The target is a CDI immunity protein domain-containing protein.

Target sequence: MKNNIFLNLNKKSINNNHFVISIFFETIYQFETKDTLLECFKNITTTGHFGVIGAQYEKIDATRWIGDYEEVNGFEYIDKAPSIYFSVGDDFNPEELIIPINLAYHYFNIAISDFLIAHPEYQKKCKEIQKTYSQTNCSLHET

Starting nanobody binder, numbered sequentially along the chain: EVQLVESGGGVVQPGGSLRLSCVASRITSMLYMTAWYRQTPGNQRDWLATIYPFDITRYADSVKGRFTVSRDNAKNTVYLQMNSLRPEDTALYYCRDSMGRYWGQGTLVTVSS

Predicted complex (target, then binder):
């Protein structure tokens, strides 16, 4: 097995009782290409969803029926803030989490930092992606 | 082709212990995220425990405190330590690659007085 690389993310997410987050990124790193992991980083501000076997997220559309999320840890956030759903593990008993999307951006920045420690050659691409996390532009006003 | 092989099943008395092992026959990295299930005749497979990256472990309420899942990377093996066994723990026990792709053949555990 490859060494785990998301060490700082794991410490932060465990401390917040959000262990699903560190499992999510490490699973993608271990089983997918680096290009697929970059797509995961990018999609949160573009399509709002991403999935591979054993790891997925989707932004929650609170204007639609949300009964599928009722038993998920963090369900209470859906009515309070824009939120995002994560799922990891096998299809018979996944681990699931809902968090506010602003907290997800914070975790994604930590994940990118950990990734760049292991793969500094990706610095330029990751900096471009991170700019989309901090921009409070047209998406706040239009969509 | 990948096969998962369970071993360590047998007959034990109530209150006894067993350690099950799960080994991948061809690809040693297939045990990165491993779940244990059990099944009795005529029933669905019940989830018991999963070991995740960073050795994060999760357990079903029915076995919490009695069963422990662990990994030995040097041996490419995942274990299920079962303590304080009860007759209702009698079942066929399976490991599964948590990526949802592969099941083992199962190992039988019988707990009888």
């Amino acid at each position: 097995m490859k060494n785990n690389i998301f060490l700082n993310l794991n410490k932060k997410s465990i401390n917040n009782n959000h262990f699903v987050i560190s499992i999510f990124f490490e699973t993608i790193y271990q089983f997918e290409t680096k290009d697929t992991l970059l797509e995961c980083f990018k999609n949160i501000t573009t399509t709002g969803h991403f999935g591979v076997i054993g790891a997925q997220y989707e932004k929650i559309d609170a204007t639609r029926w949300i009964g599928d999320y009722e038993e998920v840890n963090g369900f209470e956030y859906i009515d309070k803030a824009p939120s995002i759903y994560f799922s990891v593990g096998d299809d018979f008993n996944p681990e699931e989490l809902i968090i506010p999307i602003n907290l997800a951006y914070h975790y994604f920045n930590i994940a990118i930092s950990d990734f760049l420690i292991a793969h500094p050659e990706y610095q330029k691409k990751c900096k471009e992606i991170q700019k989309t996390y901090s921009q409070t532009n047209c998406s706040l006003h239009e969509t | 082709e990948v096969q998962l092989v369970e071993s360590g099943g047998g007959v034990v008395q109530p209150g006894g212990s067993l350690r099950l092992s799960c080994v991948a026959s061809r690809i040693t990295s297939m045990l990165y995220m491993t779940a244990w299930y059990r099944q009795t005749p005529g029933n669905q497979r019940d989830w018991l425990a999963t070991i995740y990256p960073f050795d994060i472990t999760r357990y079903a309420d029915s076995v919490k405190g009695r069963f422990t899942v662990s990994r030995d990377n040097a041996k490419n093996t995942v274990y299920l330590q079962m303590n304080s066994l009860r007759p209702e723990d009698t079942a066929l026990y399976y490991c599964r690659d948590s990526m949802g792709r592969y099941w083992g053949q199962g190992t039988l555990v019988t707990v009888s007085s």

All structures and binding effects described here are computed predictions, not measurements.

Under the S29G/F54L/M99L variant, interaction with the target is predicted to be favoured, and this candidate becomes the parent. In the binder's CDR2, Phe54 lies against target Asn4, Phe6, Leu7, Asn10, Ser22 and Glu26, whereas leucine keeps only Asn10 and Glu26. In CDR3, Leu99 retains methionine's contacts with target Phe31 and Ile53 but not Thr27 and Gly54. Gly29 in CDR1 grazes target Met1, where serine had no stable partner. The reduced contacts do not explain the gain.

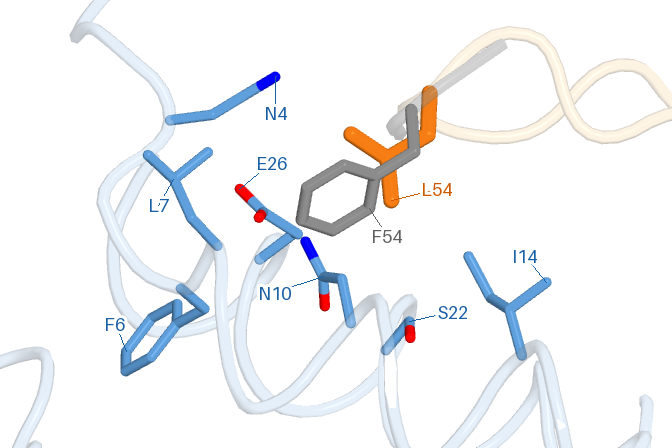
F54L, with the old side chain in gray, the new one in orange, and target residues including Asn10, Ser22 and Glu26 in blue. In every panel, a dashed line is a polar contact in that particular model; only those that persist from model to model count as bonds in the text.

Y32L/S98I seems to enhance predicted affinity, and both substitutions are carried forward. In CDR1, Leu32 keeps target Gln30 but gives up tyrosine's packing against Met1 and Phe31 and its hydrogen bond to the Glu26 backbone. In CDR3, Ile98 trades serine's hydrogen bond with target Asp90 for packing across both Gly89 and Asp90. Nonpolar coverage of this target loop may help, although neither substitution is tested alone.

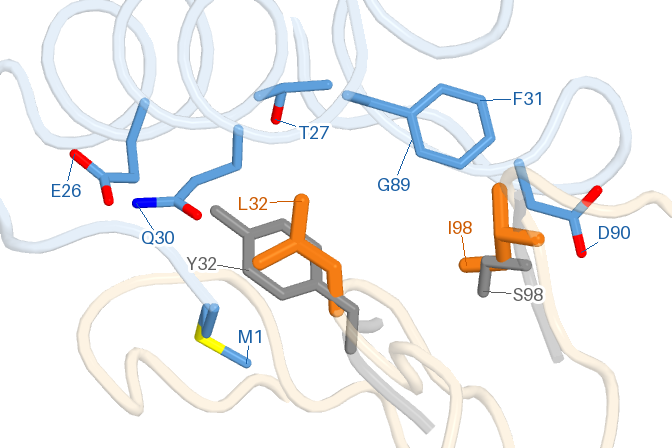
Y32L/S98I with target Glu26, Gln30, Phe31, Gly89 and Asp90.

Under I98V, the computed affinity hardly moves, and the parent is kept. Valine rests on target Gly89 and Asp90 as isoleucine does, suggesting that the smaller branched side chain is sufficient.

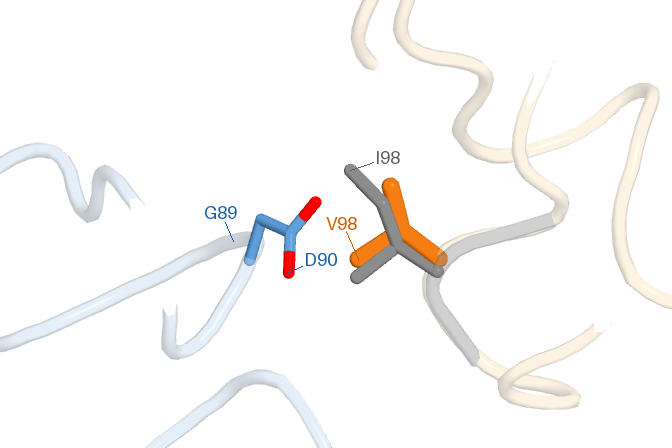
I98V beside target Gly89 and Asp90.

As for L54H/I98A, the binder is expected to end up binding worse than the parent. Leu54 now touches only target Glu26, while histidine adds Met1, Asn3 and Asn4 and hydrogen-bonds to Glu26 and Gln30. Ala98 keeps target Asp90 but loses Gly89. The lost loop packing, or the cost of burying a polar ring, may outweigh the new bonds.

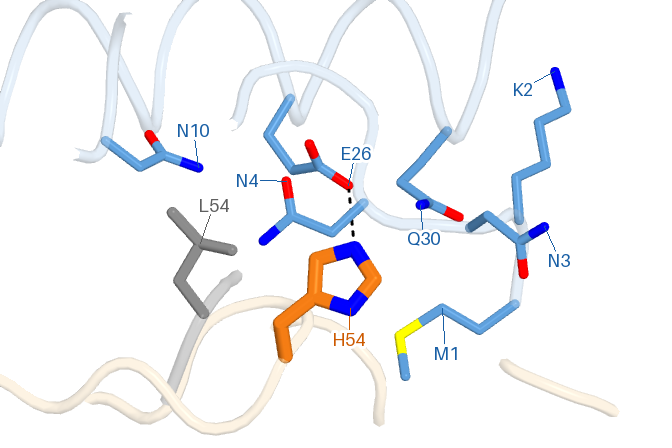
L54H among target Met1, Asn3, Asn4, Glu26 and Gln30.

In the G100R variant, modelled recognition of the target is improved, and this candidate becomes the parent. Gly100 in CDR3 has no persistent contact, whereas arginine lies against Phe31 on a target helix. Its long side chain and flat guanidinium group suit an aromatic neighbour, which plausibly accounts for the gain even as binder Leu99 loses target Ile53.

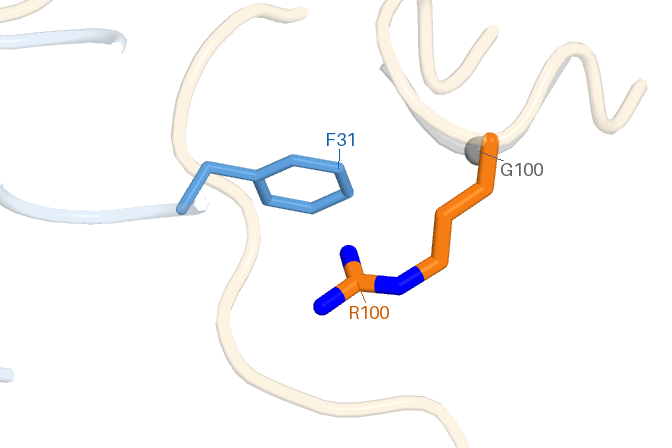
G100R beside target Phe31.

The mutant P53H/L99F/R100T is classified as affinity-reducing in the prediction. Pro53 in CDR2 touches target Glu26, and histidine extends to Ile23, Thr27 and Gln30, hydrogen-bonding to Thr27. Phe99 keeps target Phe31 and exchanges Thr27 for Ile53, while Thr100 lets go of Phe31. Removing the beneficial arginine may contribute, but the effects cannot be separated.

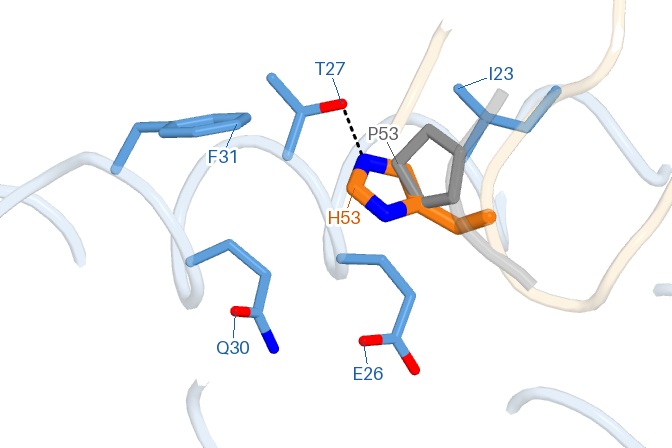
P53H with target Ile23, Glu26, Thr27 and Gln30.

Under M30Y/L54A/I56V, interaction with the target is predicted to be disfavoured. Tyr30 in CDR1 settles on target Met1, which methionine only brushes, and Val56 in CDR2 preserves isoleucine's contacts with target Phe19 and Ile23. Ala54 loses the parent's packing against target Ser22 and Glu26 and merely skims Asn4 and Asn10, so it may be too short for this site.

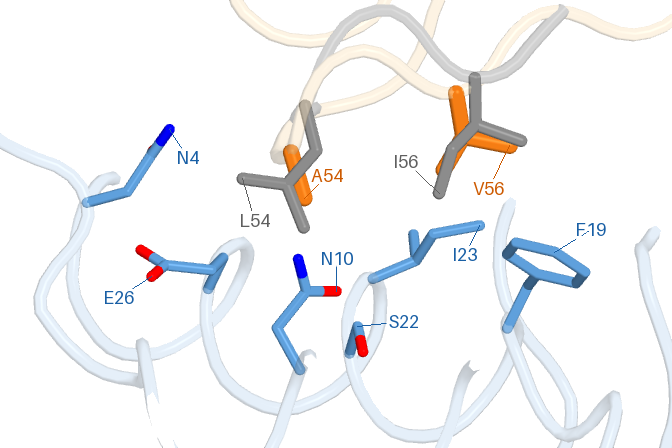
L54A/I56V near target Phe19, Ser22, Ile23 and Glu26.

Y52Q seems to diminish predicted affinity sharply. Tyr52 in CDR2 spans target Ile23 and Glu95, and with glutamine the binder cannot be placed reliably. The broad ring probably supplies packing that a flexible amide cannot.

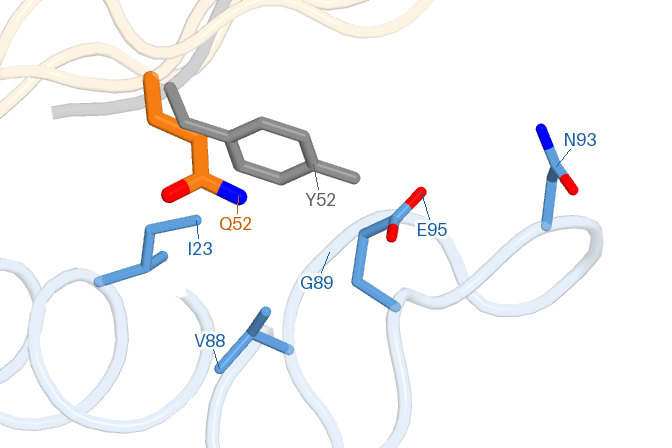
Y52Q overlaid on the parent's pose, with target Ile23, Val88, Gly89, Asn93 and Glu95.

Under I98S/R100N, the computed affinity moves downward. Ser98 regains its hydrogen bond to target Asp90 but loses Gly89, and Asn100 still meets target Phe31, though with a shorter side chain. Binder Arg96 also gains a salt bridge to target Asp91. The added polar interactions apparently fail to replace the packing of the larger residues.

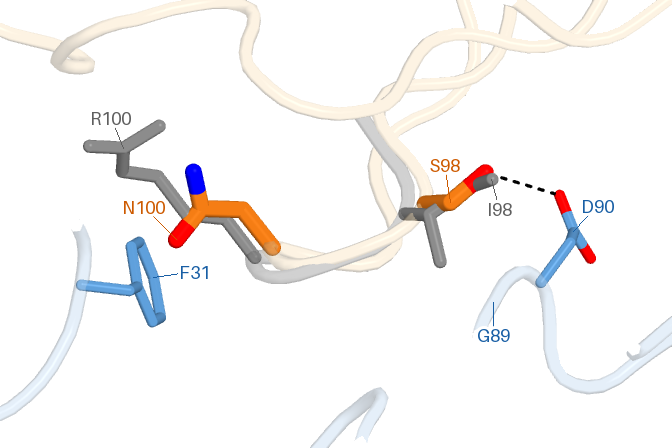
I98S/R100N with target Phe31, Gly89 and Asp90.

As for P53Y, the binder is expected to end up binding far worse. Tyrosine reaches beyond proline's partner, target Glu26, to Met1, Asn4 and Gln30. However, binder Leu32, Met33 and Leu54 lose target Gln30, Gly89 and Glu26, respectively. The bulky ring may displace its neighbours, or the loop may need proline's rigidity.

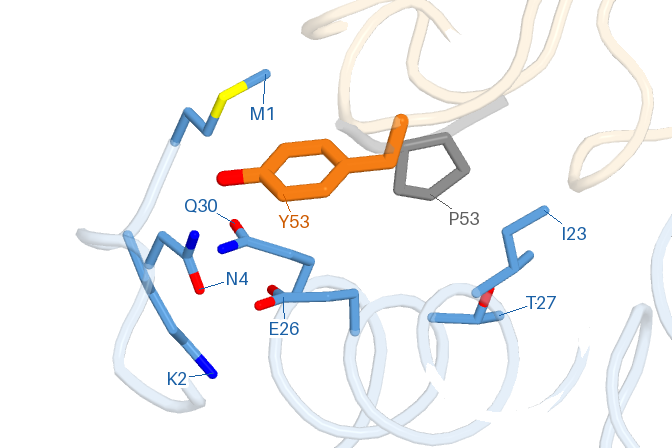
P53Y among target Met1, Asn4, Glu26 and Gln30.

In the L32F/R101N variant, modelled recognition is poorer than in the parent. Phe32 adds target Met1, Glu26, Thr27 and Phe31 to leucine's contact with Gln30. In CDR3, Asn101 forfeits arginine's packing against target Ile53 and its salt bridge to Asp91. The binder's framework also loosens, as Tyr37 loses its hydrogen bond to target Asp90 and Trp47 leaves target Asn93. Either substitution could be responsible.

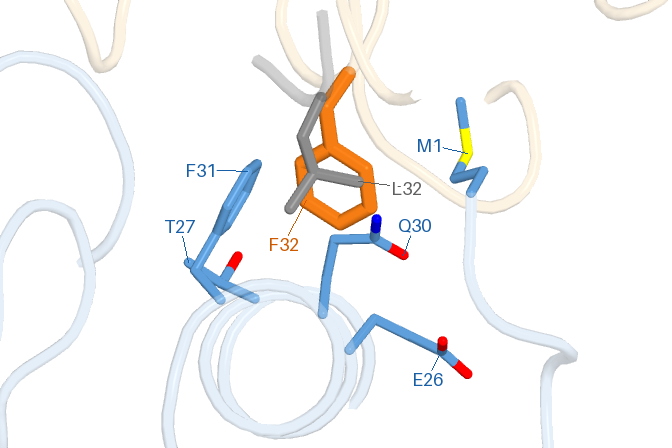
L32F with target Met1, Glu26, Thr27, Gln30 and Phe31.

For the mutant M30R/L32F/R100N, the predicted classification is affinity-reducing. Arg30, like methionine, scarcely reaches target Met1. Phe32 keeps target Gln30 and adds Met1 and Phe31, while Asn100 retains only a trace of arginine's contact with Phe31. Wider contact from an aromatic residue at binder position 32 again fails to offset whatever is lost.

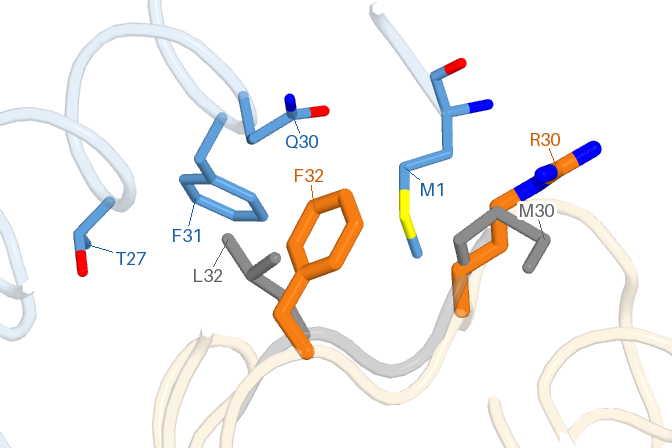
M30R/L32F near target Met1, Thr27, Gln30 and Phe31.

Under I56F, interaction with the target is predicted to be essentially unaffected, and the parent stays. Both side chains lie against target Phe19 and Ile23, a hydrophobic helical patch that appears to accept different nonpolar shapes.

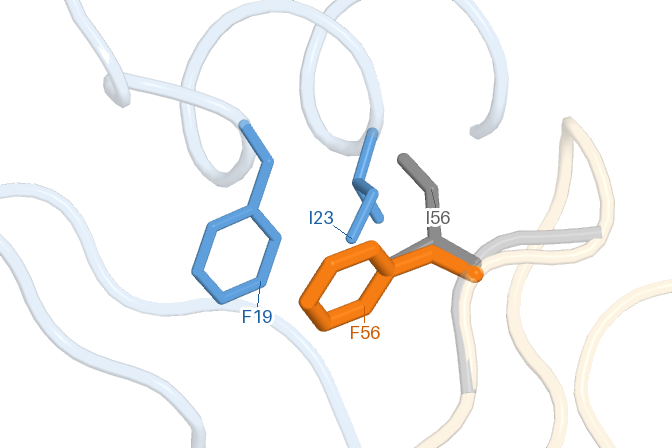
I56F beside target Phe19 and Ile23.

R58T/L99V seems to diminish computed affinity. In CDR2, Thr58 replaces arginine's salt bridge to target Glu95 with a hydrogen bond and picks up Phe19. Val99 holds target Phe31 but no longer reaches Thr27. The lost charge pair, the shorter side chain at position 99, or both may be the cause.

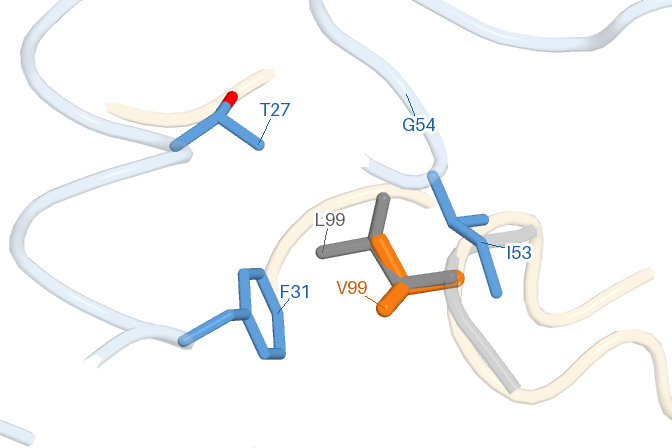
L99V with target Thr27, Phe31, Ile53 and Gly54.

Under Y52S, the predicted affinity moves steeply downward. Serine removes the ring that rests on target Ile23 and Glu95, and no dependable binding geometry emerges. Together with the glutamine result, this suggests that a smaller polar group cannot stand in for tyrosine.

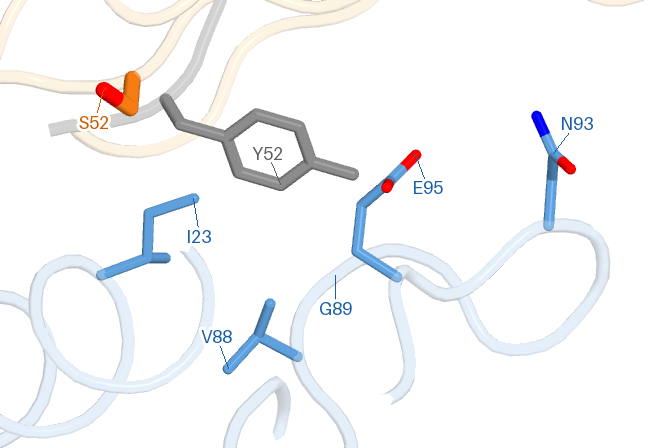
Y52S overlaid on the parent's pose, with target Ile23, Val88, Gly89, Asn93 and Glu95.

As for R58L/L99Y/R101I, the binder is expected to end up binding far worse. Leu58 touches target Phe19 and Glu95 but cannot form arginine's salt bridge, and Ile101 loses both target Ile53 and the bridge to Asp91. Tyr99 leaves target Thr27, lies against Phe31 and Ile53 and hydrogen-bonds to Glu32, while binder Arg100 comes away from Phe31. Removing positive partners from acidic target residues probably contributes, although binder Arg96 picks up target Asp91.

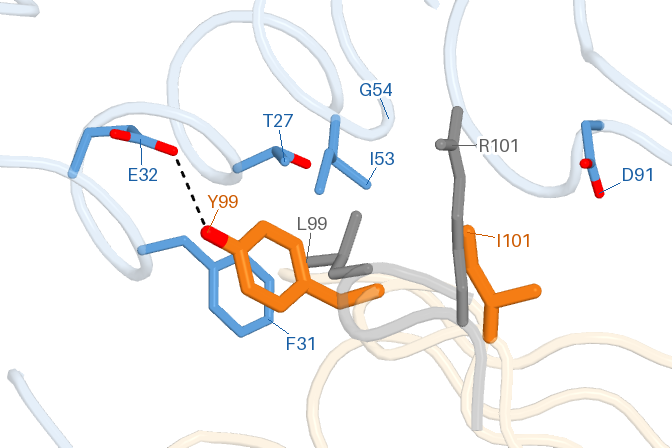
L99Y/R101I with target Thr27, Phe31, Glu32, Ile53 and Asp91.

The best design overall carries S29G/Y32L/F54L/S98I/M99L/G100R. It is predicted to bind far better than the starting nanobody, and its interface is modelled with confidence.

Final sequence: EVQLVESGGGVVQPGGSLRLSCVASRITGMLLMTAWYRQTPGNQRDWLATIYPLDITRYADSVKGRFTVSRDNAKNTVYLQMNSLRPEDTALYYCRDILRRYWGQGTLVTVSS

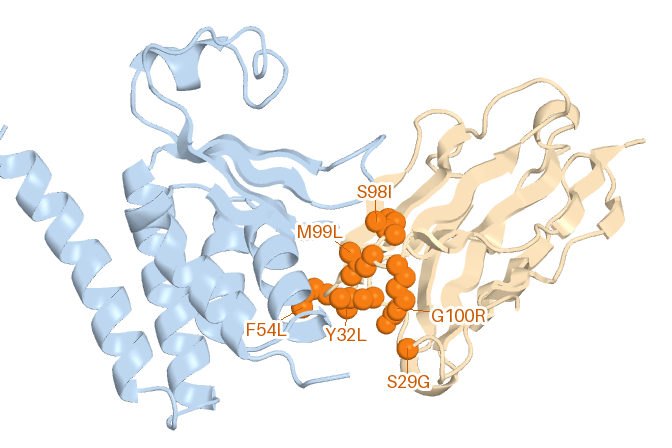
The final complex, with the target in pale blue, the binder in pale orange, and side chains that differ from the start as orange spheres.

Against this target, the predictions favour a binder that keeps Tyr52 across target Ile23 and Glu95, keeps the compact Pro53 against target Glu26, and places Arg100 on target Phe31. Single substitutions support each of these choices. They also show some latitude, with isoleucine or valine at binder position 98 over target Gly89 and Asp90, and isoleucine or phenylalanine at position 56 against target Phe19 and Ile23.

Less directly, the combined substitutions favour medium-sized aliphatic leucines at binder positions 32, 54 and 99 along the target's helical surface, and arginines at 58 and 101 paired with target Glu95 and Asp91. The predictions argue against smaller polar residues at 52, bulky rings at 53 and removal of those arginines. They also caution against pursuing extra contacts or hydrogen bonds for their own sake, since several candidates gain them and still lose predicted affinity.